The target was a BrnT family toxin from Alphaproteobacteria.

Target sequence: MDFEWDETKRLKNIKKHALDFIDAVVLFSNPHLTGLAKTIDAEERQLATGMIEDVCVNAVFTMRGSTIRIISMRRARDAEKQRYQKIFSS

Starting nanobody, numbered sequentially along the chain: QVQLQESGGGLVQAGGSLRLSCAASGYTFGILLMGWYRQAPGKEREFVAAIRSSGSTYYADSVKGRFTISRDNAKNTVYLQMNSLKPEDTAVYYCAAFVRGDNVRRYWGQGTQVTVSS

Computed backbone of the complex, before any changes:
Amino acid sequence: MDFEWDETKRLKNIKKHALDFIDAVVLFSNPHLTGLAKTIDAEERQLATGMIEDVCVNAVFTMRGSTIRIISMRRARDAEKQRYQKIFSS
Amino acid sequence: QVQLQESGGGLVQAGGSLRLSCAASGYTFGILLMGWYRQAPGKEREFVAAIRSSGSTYYADSVKGRFTISRDNAKNTVYLQMNSLKPEDTAVYYCAAFVRGDNVRRYWGQGTQVTVSS
Repeated sequence: MDFEWDETKRLKNIKKHALDFIDAVVLFSNPHLTGLAKTIDAEERQLATGMIEDVCVNAVFTMRGSTIRIISMRRARDAEKQRYQKIFSS
Repeated sequence: QVQLQESGGGLVQAGGSLRLSCAASGYTFGILLMGWYRQAPGKEREFVAAIRSSGSTYYADSVKGRFTISRDNAKNTVYLQMNSLKPEDTAVYYCAAFVRGDNVRRYWGQGTQVTVSS
């Protein structure tokens, strides 16, 4: 599974959210939820909610073939975190 | 192109320790992240640990507190120190590298067997 992103957006995301797109590799390698987001500029966006260490993270991505294109990453909001915990906790 | 060579696997008693090594060669300037995955017979390959070129580390919950990943940037080598080993840690351990390019691609090593006897 391959990843791609816009490098300028990666740097802005680090500055704004203290989250690096490269860490999406970890998010997608651990248990995660996926869902549809809105379509922007005829490109379907998806959401992933997962863990990077002890931080619950929400990533916006799209599929380009088998490649995951990361658009943005932020810490999950309380409702998103609770949904994740309900599914992946005993 | 990146080539990965693992070493350090073997047979160990439960509670024991092993240290795995993974040496990277080829286009090492493009390596963004290196790490370890493992695969037990009949199971999917699963994430174990990873380390960024900056030194930041990530661990699967099942190994936190027992396994430590580290790197030697001068040798382009990562290490996995595995302590307090359990029979369920028995698997083939694969080194992985995520390499910059048009897309970020994941390269695999050949794997090294770790067997933990009870």

All structures and binding effects here are model predictions, and experiments might show something different.

The first variant combined Y58N in CDR2 with V104L in CDR3. The starting nanobody had no reliable placement on the target, so neither old residue had a known partner. Predicted affinity decreased, and the variant could not be placed either. One mutation removed an aromatic ring and the other lengthened an aliphatic side chain, but their effects could not be separated.

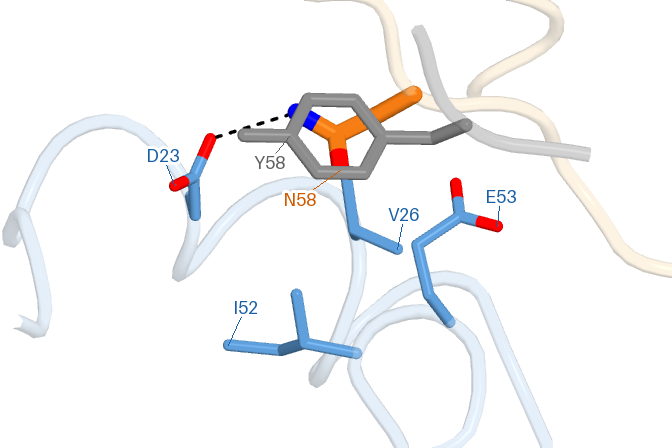
Y58N is shown near target Asp23, Val26, Ile52 and Glu53, with the old side chain gray, the new one orange and target residues blue. Only one of the repeated predictions is pictured each time, with dashes for its possible hydrogen bonds; the description keeps to bonds found in a majority of the models.

L33M replaced a branched CDR1 leucine, whose contacts were undefined, with a more flexible side chain. The mutation was predicted to be harmless but brought no gain. The binding mode stayed uncertain, and the parent sequence was kept.

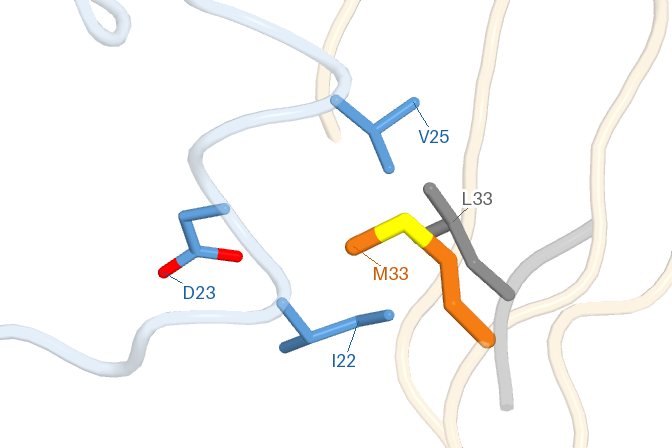
L33M is shown with target Ile22, Asp23 and Val25.

In CDR2, R52F exchanged a positive charge with no established partner for an aromatic ring. Predicted affinity was essentially unchanged. With neither design settling on the target, this said little about whether the charge could be useful.

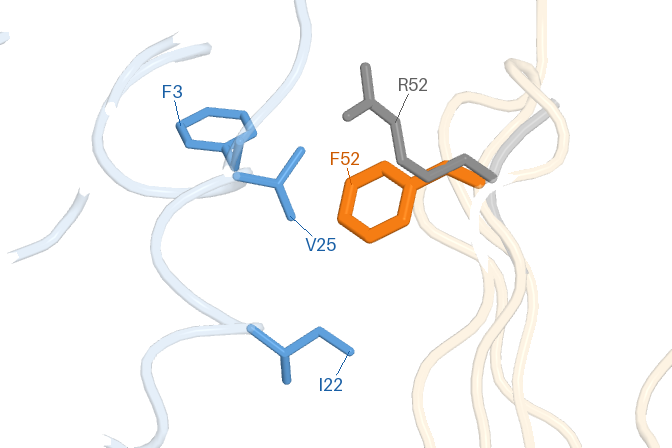
R52F is shown with target Phe3, Ile22 and Val25, the old binder laid onto the new pose.

L32Y put a larger, partly polar ring in place of another CDR1 leucine without assigned contacts. This was predicted to be harmful. No dependable pose emerged to explain why.

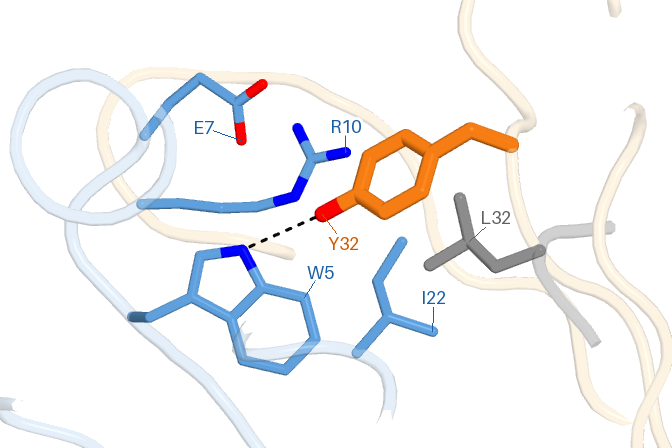
L32Y is shown with target Trp5, Glu7, Arg10 and Ile22.

The next variant paired L32W with R105K in CDR3, again at residues whose partners were unknown. Predicted affinity fell, and the complex remained ill defined. Both aromatic replacements of binder Leu32 had now fared poorly, which suggested limited room there, although R105K could have contributed this time.

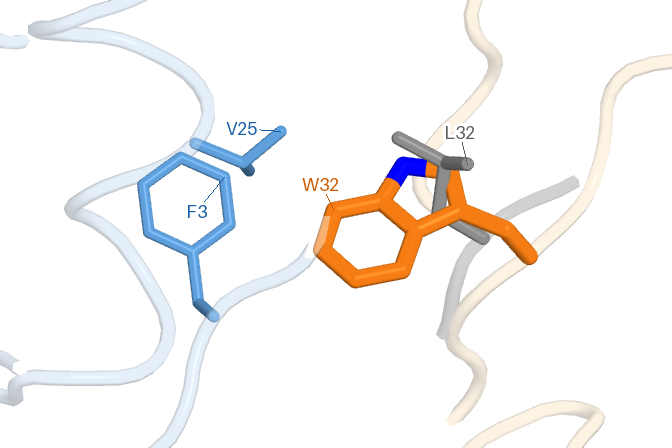
L32W is shown with target Phe3 and Val25, the old binder laid onto the new pose.

Y59H in CDR2 and F98Y in CDR3 altered two aromatic residues that had no defined contacts. Together they were predicted to be highly advantageous, and the nanobody took up a well-defined position. Binder His59 made a backbone hydrogen bond to target Glu53, while binder Tyr98 rested against Val25 in a target helix. Tyrosine keeps a ring for nonpolar packing and adds a hydroxyl that may suit a partly exposed site, but neither mutation was tested alone. This variant became the parent sequence.

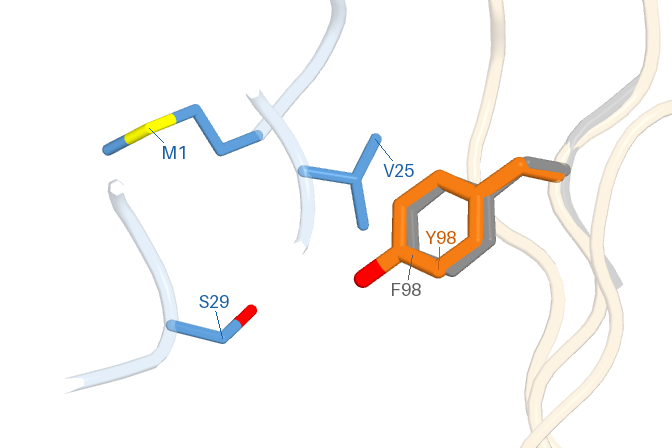
F98Y is shown with target Met1, Val25 and Ser29.

T57V in CDR2 was then combined with V104R. Binder Thr57 had only grazed target Glu53, whereas binder Val104 had hydrogen-bonded backbone to backbone with target Phe3 and packed against Phe3 and Trp5. The pair was predicted to be severely damaging, and the model could no longer place the nanobody with confidence. A long, charged arginine plausibly fitted badly against those aromatic rings and disturbed the pairing with the target strand, though T57V could not be cleared.

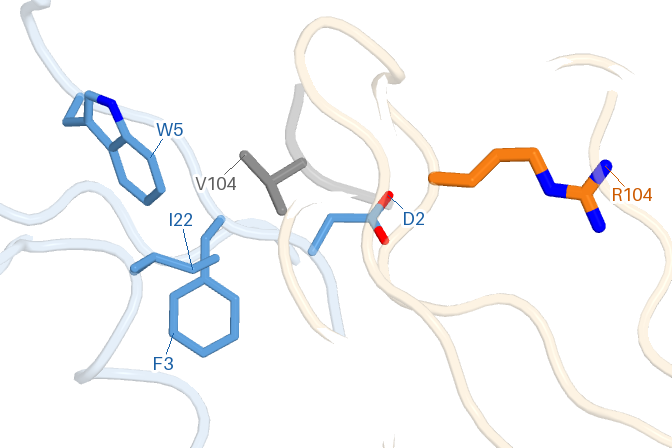
V104R is shown with target Asp2, Phe3, Trp5 and Ile22, the variant laid onto the earlier design's pose.

Y58K and R100N changed both CDR2 and CDR3. Binder Tyr58 had hydrogen-bonded to target Asp23 and lain against Val26, Ile52 and Glu53. Binder Arg100 had formed a salt bridge with target Glu7, despite the like charge of target Arg10 nearby. Predicted affinity decreased sharply, and the pose became unreliable. Lysine might have complemented the nearby acids but offered no flat packing surface, and asparagine could not form a salt bridge, so either change might have been responsible.

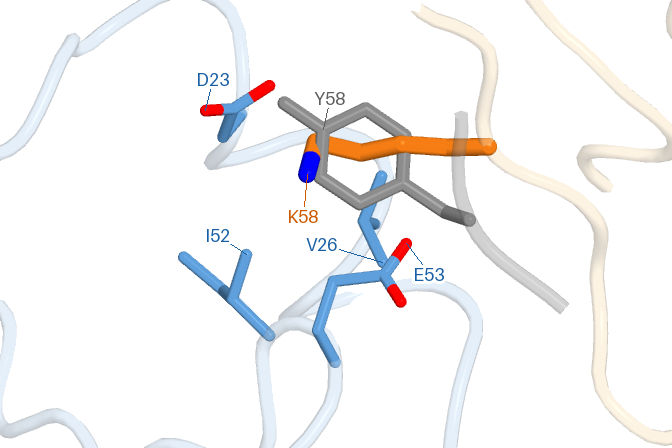
Y58K is shown with target Asp23, Val26, Ile52 and Glu53.

Y58F removed only the hydroxyl from the same binder tyrosine, the group suited to bonding with target Asp23. The model predicted this to be harmful. The ring still packed against target Val26, Ile52 and Glu53, but the hydrogen bond was gone. Elsewhere, binder Arg52 lost its salt bridge to target Asp20, and binder Asn103 gained contact with target Glu4. The hydroxyl probably helped anchor CDR2 in this parent sequence.

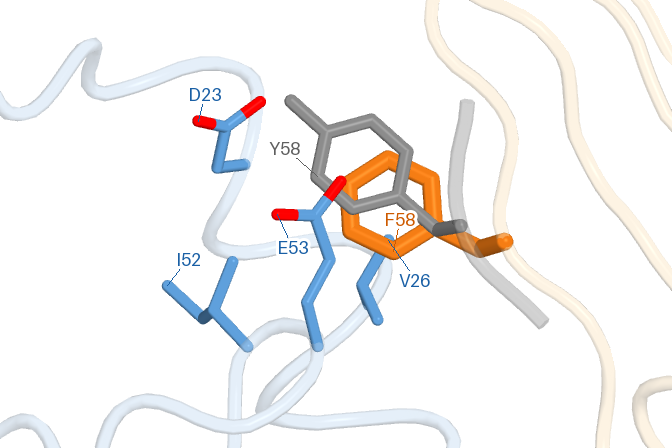
Y58F is shown with target Asp23, Val26, Ile52 and Glu53.

N103S and R106Y altered two lightly engaged CDR3 residues. Binder Asn103 had brushed target Phe3, Glu4 and Thr67, and binder Arg106 had just reached target Met1 and Asp2. A large drop in predicted affinity followed, with no trustworthy pose. Such faint contacts did not explain the loss, although a bulky ring or a change in loop shape might have upset the neighboring backbone pairing.

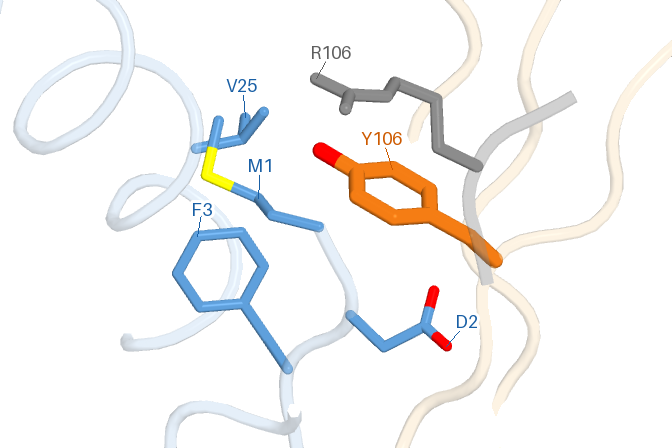
R106Y is shown with target Met1, Asp2, Phe3 and Val25.

L33Y was tried with R100K. Binder Leu33 had packed against target Val25, and binder Arg100 had paired with target Glu7. The combination was predicted to be very damaging and left the binding mode unresolved. Tyrosine may have crowded the target helix, or lysine may have preserved the charge without arginine's reach and hydrogen-bonding geometry.

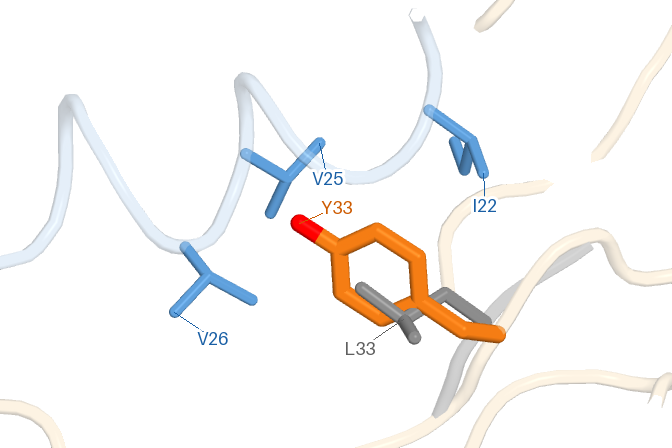
L33Y is shown with target Ile22, Val25 and Val26, the variant laid onto the earlier design's pose.

R105N shortened and neutralized a CDR3 side chain that had lain against target Asp2. Predicted affinity decreased. The asparagine made no persistent target contact, and framework Phe47 lost its packing on target Asn30, although binder Asn103 picked up target Glu4. A long, positive side chain appeared better suited to this acidic spot.

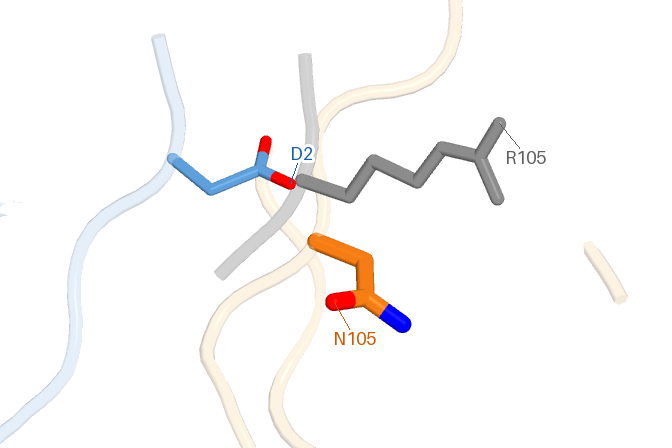
R105N is shown with target Asp2.

R52K changed the binder arginine that had packed against target Asp20 and formed salt bridges with Asp20 and Asp23. This mutation was predicted to be helpful. Lysine kept both salt bridges, while the packing on Asp20 disappeared, as did that of binder Leu33 on target Val25. The contacts alone did not explain the gain, but a smaller charged tip may have fitted the acidic pair more easily. R52K was carried into the parent sequence.

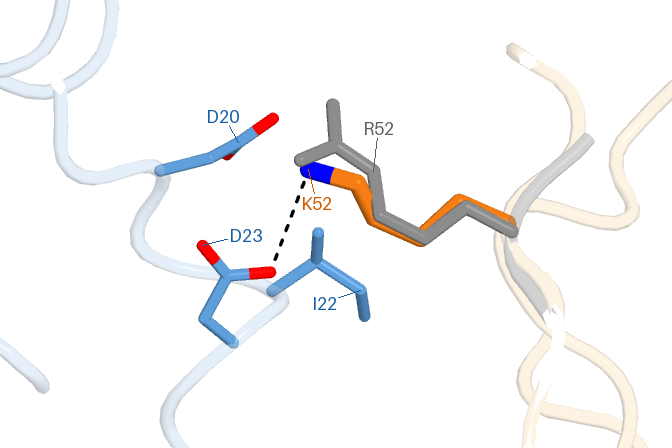
R52K is shown with target Asp20, Ile22 and Asp23.

Y98H and R106H introduced histidines into CDR3. In the updated parent sequence, Tyr98 had packed against target Phe3 and Val25, while Arg106 had touched target Met1 and made a backbone hydrogen bond to Asp2. Predicted affinity fell steeply. Binder His98 kept Val25 but lost Phe3, and binder His106 only skimmed Met1 and Asp2. Binder Leu33 regained target Val25, while binder Phe47 lost target Asn30. Both mutations seemed to loosen the hold on the target's N-terminal segment, so neither could be singled out.

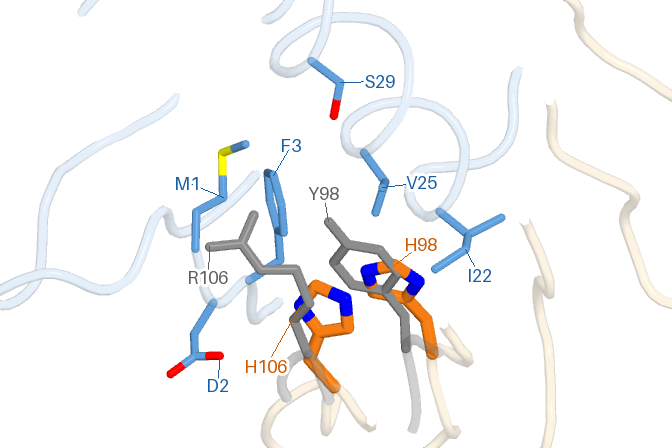
Y98H and R106H are shown with target Met1, Asp2, Phe3, Ile22, Val25 and Ser29.

Y58F returned alongside R106A, changing the tyrosine bonded to target Asp23 and the arginine touching target Met1 and Asp2. The pair was predicted to be tolerated, without improvement, and was not kept. Binder Phe58 retained its packing but no hydrogen bond, while binder Ala106 gave up Met1 and preserved the backbone bond to Asp2. Contacts from binder Phe47 to target Asn30 and from binder Lys52 to target Asp20 were also lost. R106A may have offset the missing hydroxyl, or the hydroxyl may have mattered less after R52K.

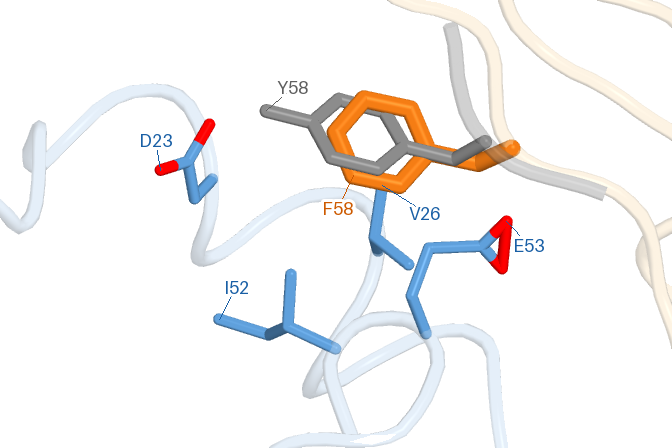
Y58F is shown with target Asp23, Val26, Ile52 and Glu53.

N103M was paired with R106A. Binder Asn103 had made only glancing contact with target Phe3, Glu4 and Thr67, and binder Arg106 had engaged target Met1 and Asp2. Predicted affinity increased. Binder Met103 packed against Asp2, Ala106 maintained the backbone bond to it, and binder Leu33 again met target Val25. Methionine's length may have improved packing along the strand, while alanine allowed the backbone contact without extra bulk. Their separate contributions were unknown, and both were kept.

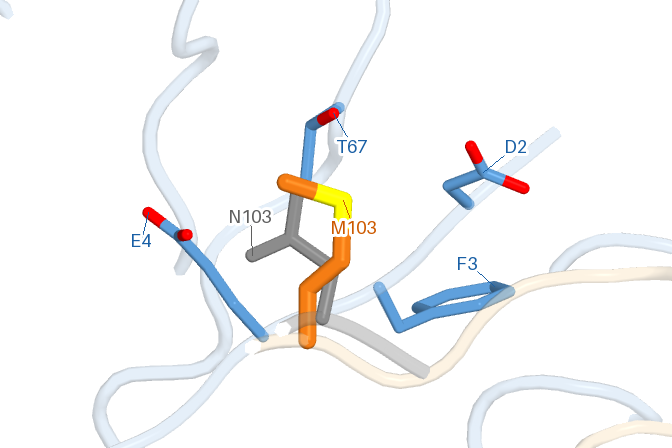
N103M is shown with target Asp2, Phe3, Glu4 and Thr67.

That variant was the best overall, carrying R52K, Y59H, F98Y, N103M and R106A. It had a confidently modelled interface and much higher predicted affinity than the starting nanobody.

Final sequence: QVQLQESGGGLVQAGGSLRLSCAASGYTFGILLMGWYRQAPGKEREFVAAIKSSGSTYHADSVKGRFTISRDNAKNTVYLQMNSLKPEDTAVYYCAAYVRGDMVRAYWGQGTQVTVSS

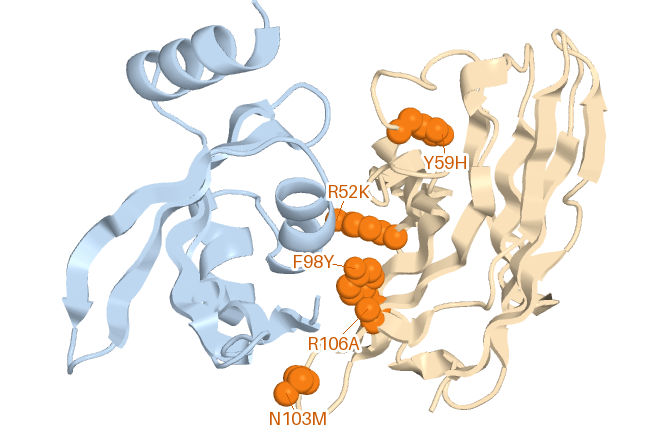
The whole final complex is shown with the target pale blue, the binder pale orange and side chains differing from the start as orange spheres.

Overall, the predictions favored a CDR3 lying along the target's N-terminal strand. Compact, nonpolar Val104 paired with the backbone of target Phe3 and packed on Phe3 and Trp5, while Met103, positively charged Arg105 and the Ala106 backbone gathered around target Asp2. The target's nonpolar patch of Phe3, Trp5, Ile22 and Val25 suited leucines at binder positions 32 and 33 and a tyrosine at 98. Framework Tyr37 and Phe47 extended the interface to target Ser29 and Asn30.

The target's acidic residues favored positive or hydrogen-bonding partners: binder Lys52 and Tyr58 at target Asp23, binder Arg100 at target Glu7, and framework Lys64 together with the backbone bond from binder His59 at target Glu53. As single mutations, the predictions argued against tyrosine at binder position 32, asparagine at 105 and, at least beside Arg52, phenylalanine at 58. Evidence from pairs was less specific, but it cautioned against charge at 104, rings at 33 or 106, histidine at 98, and replacing Arg100 or the aromatic ring at 58.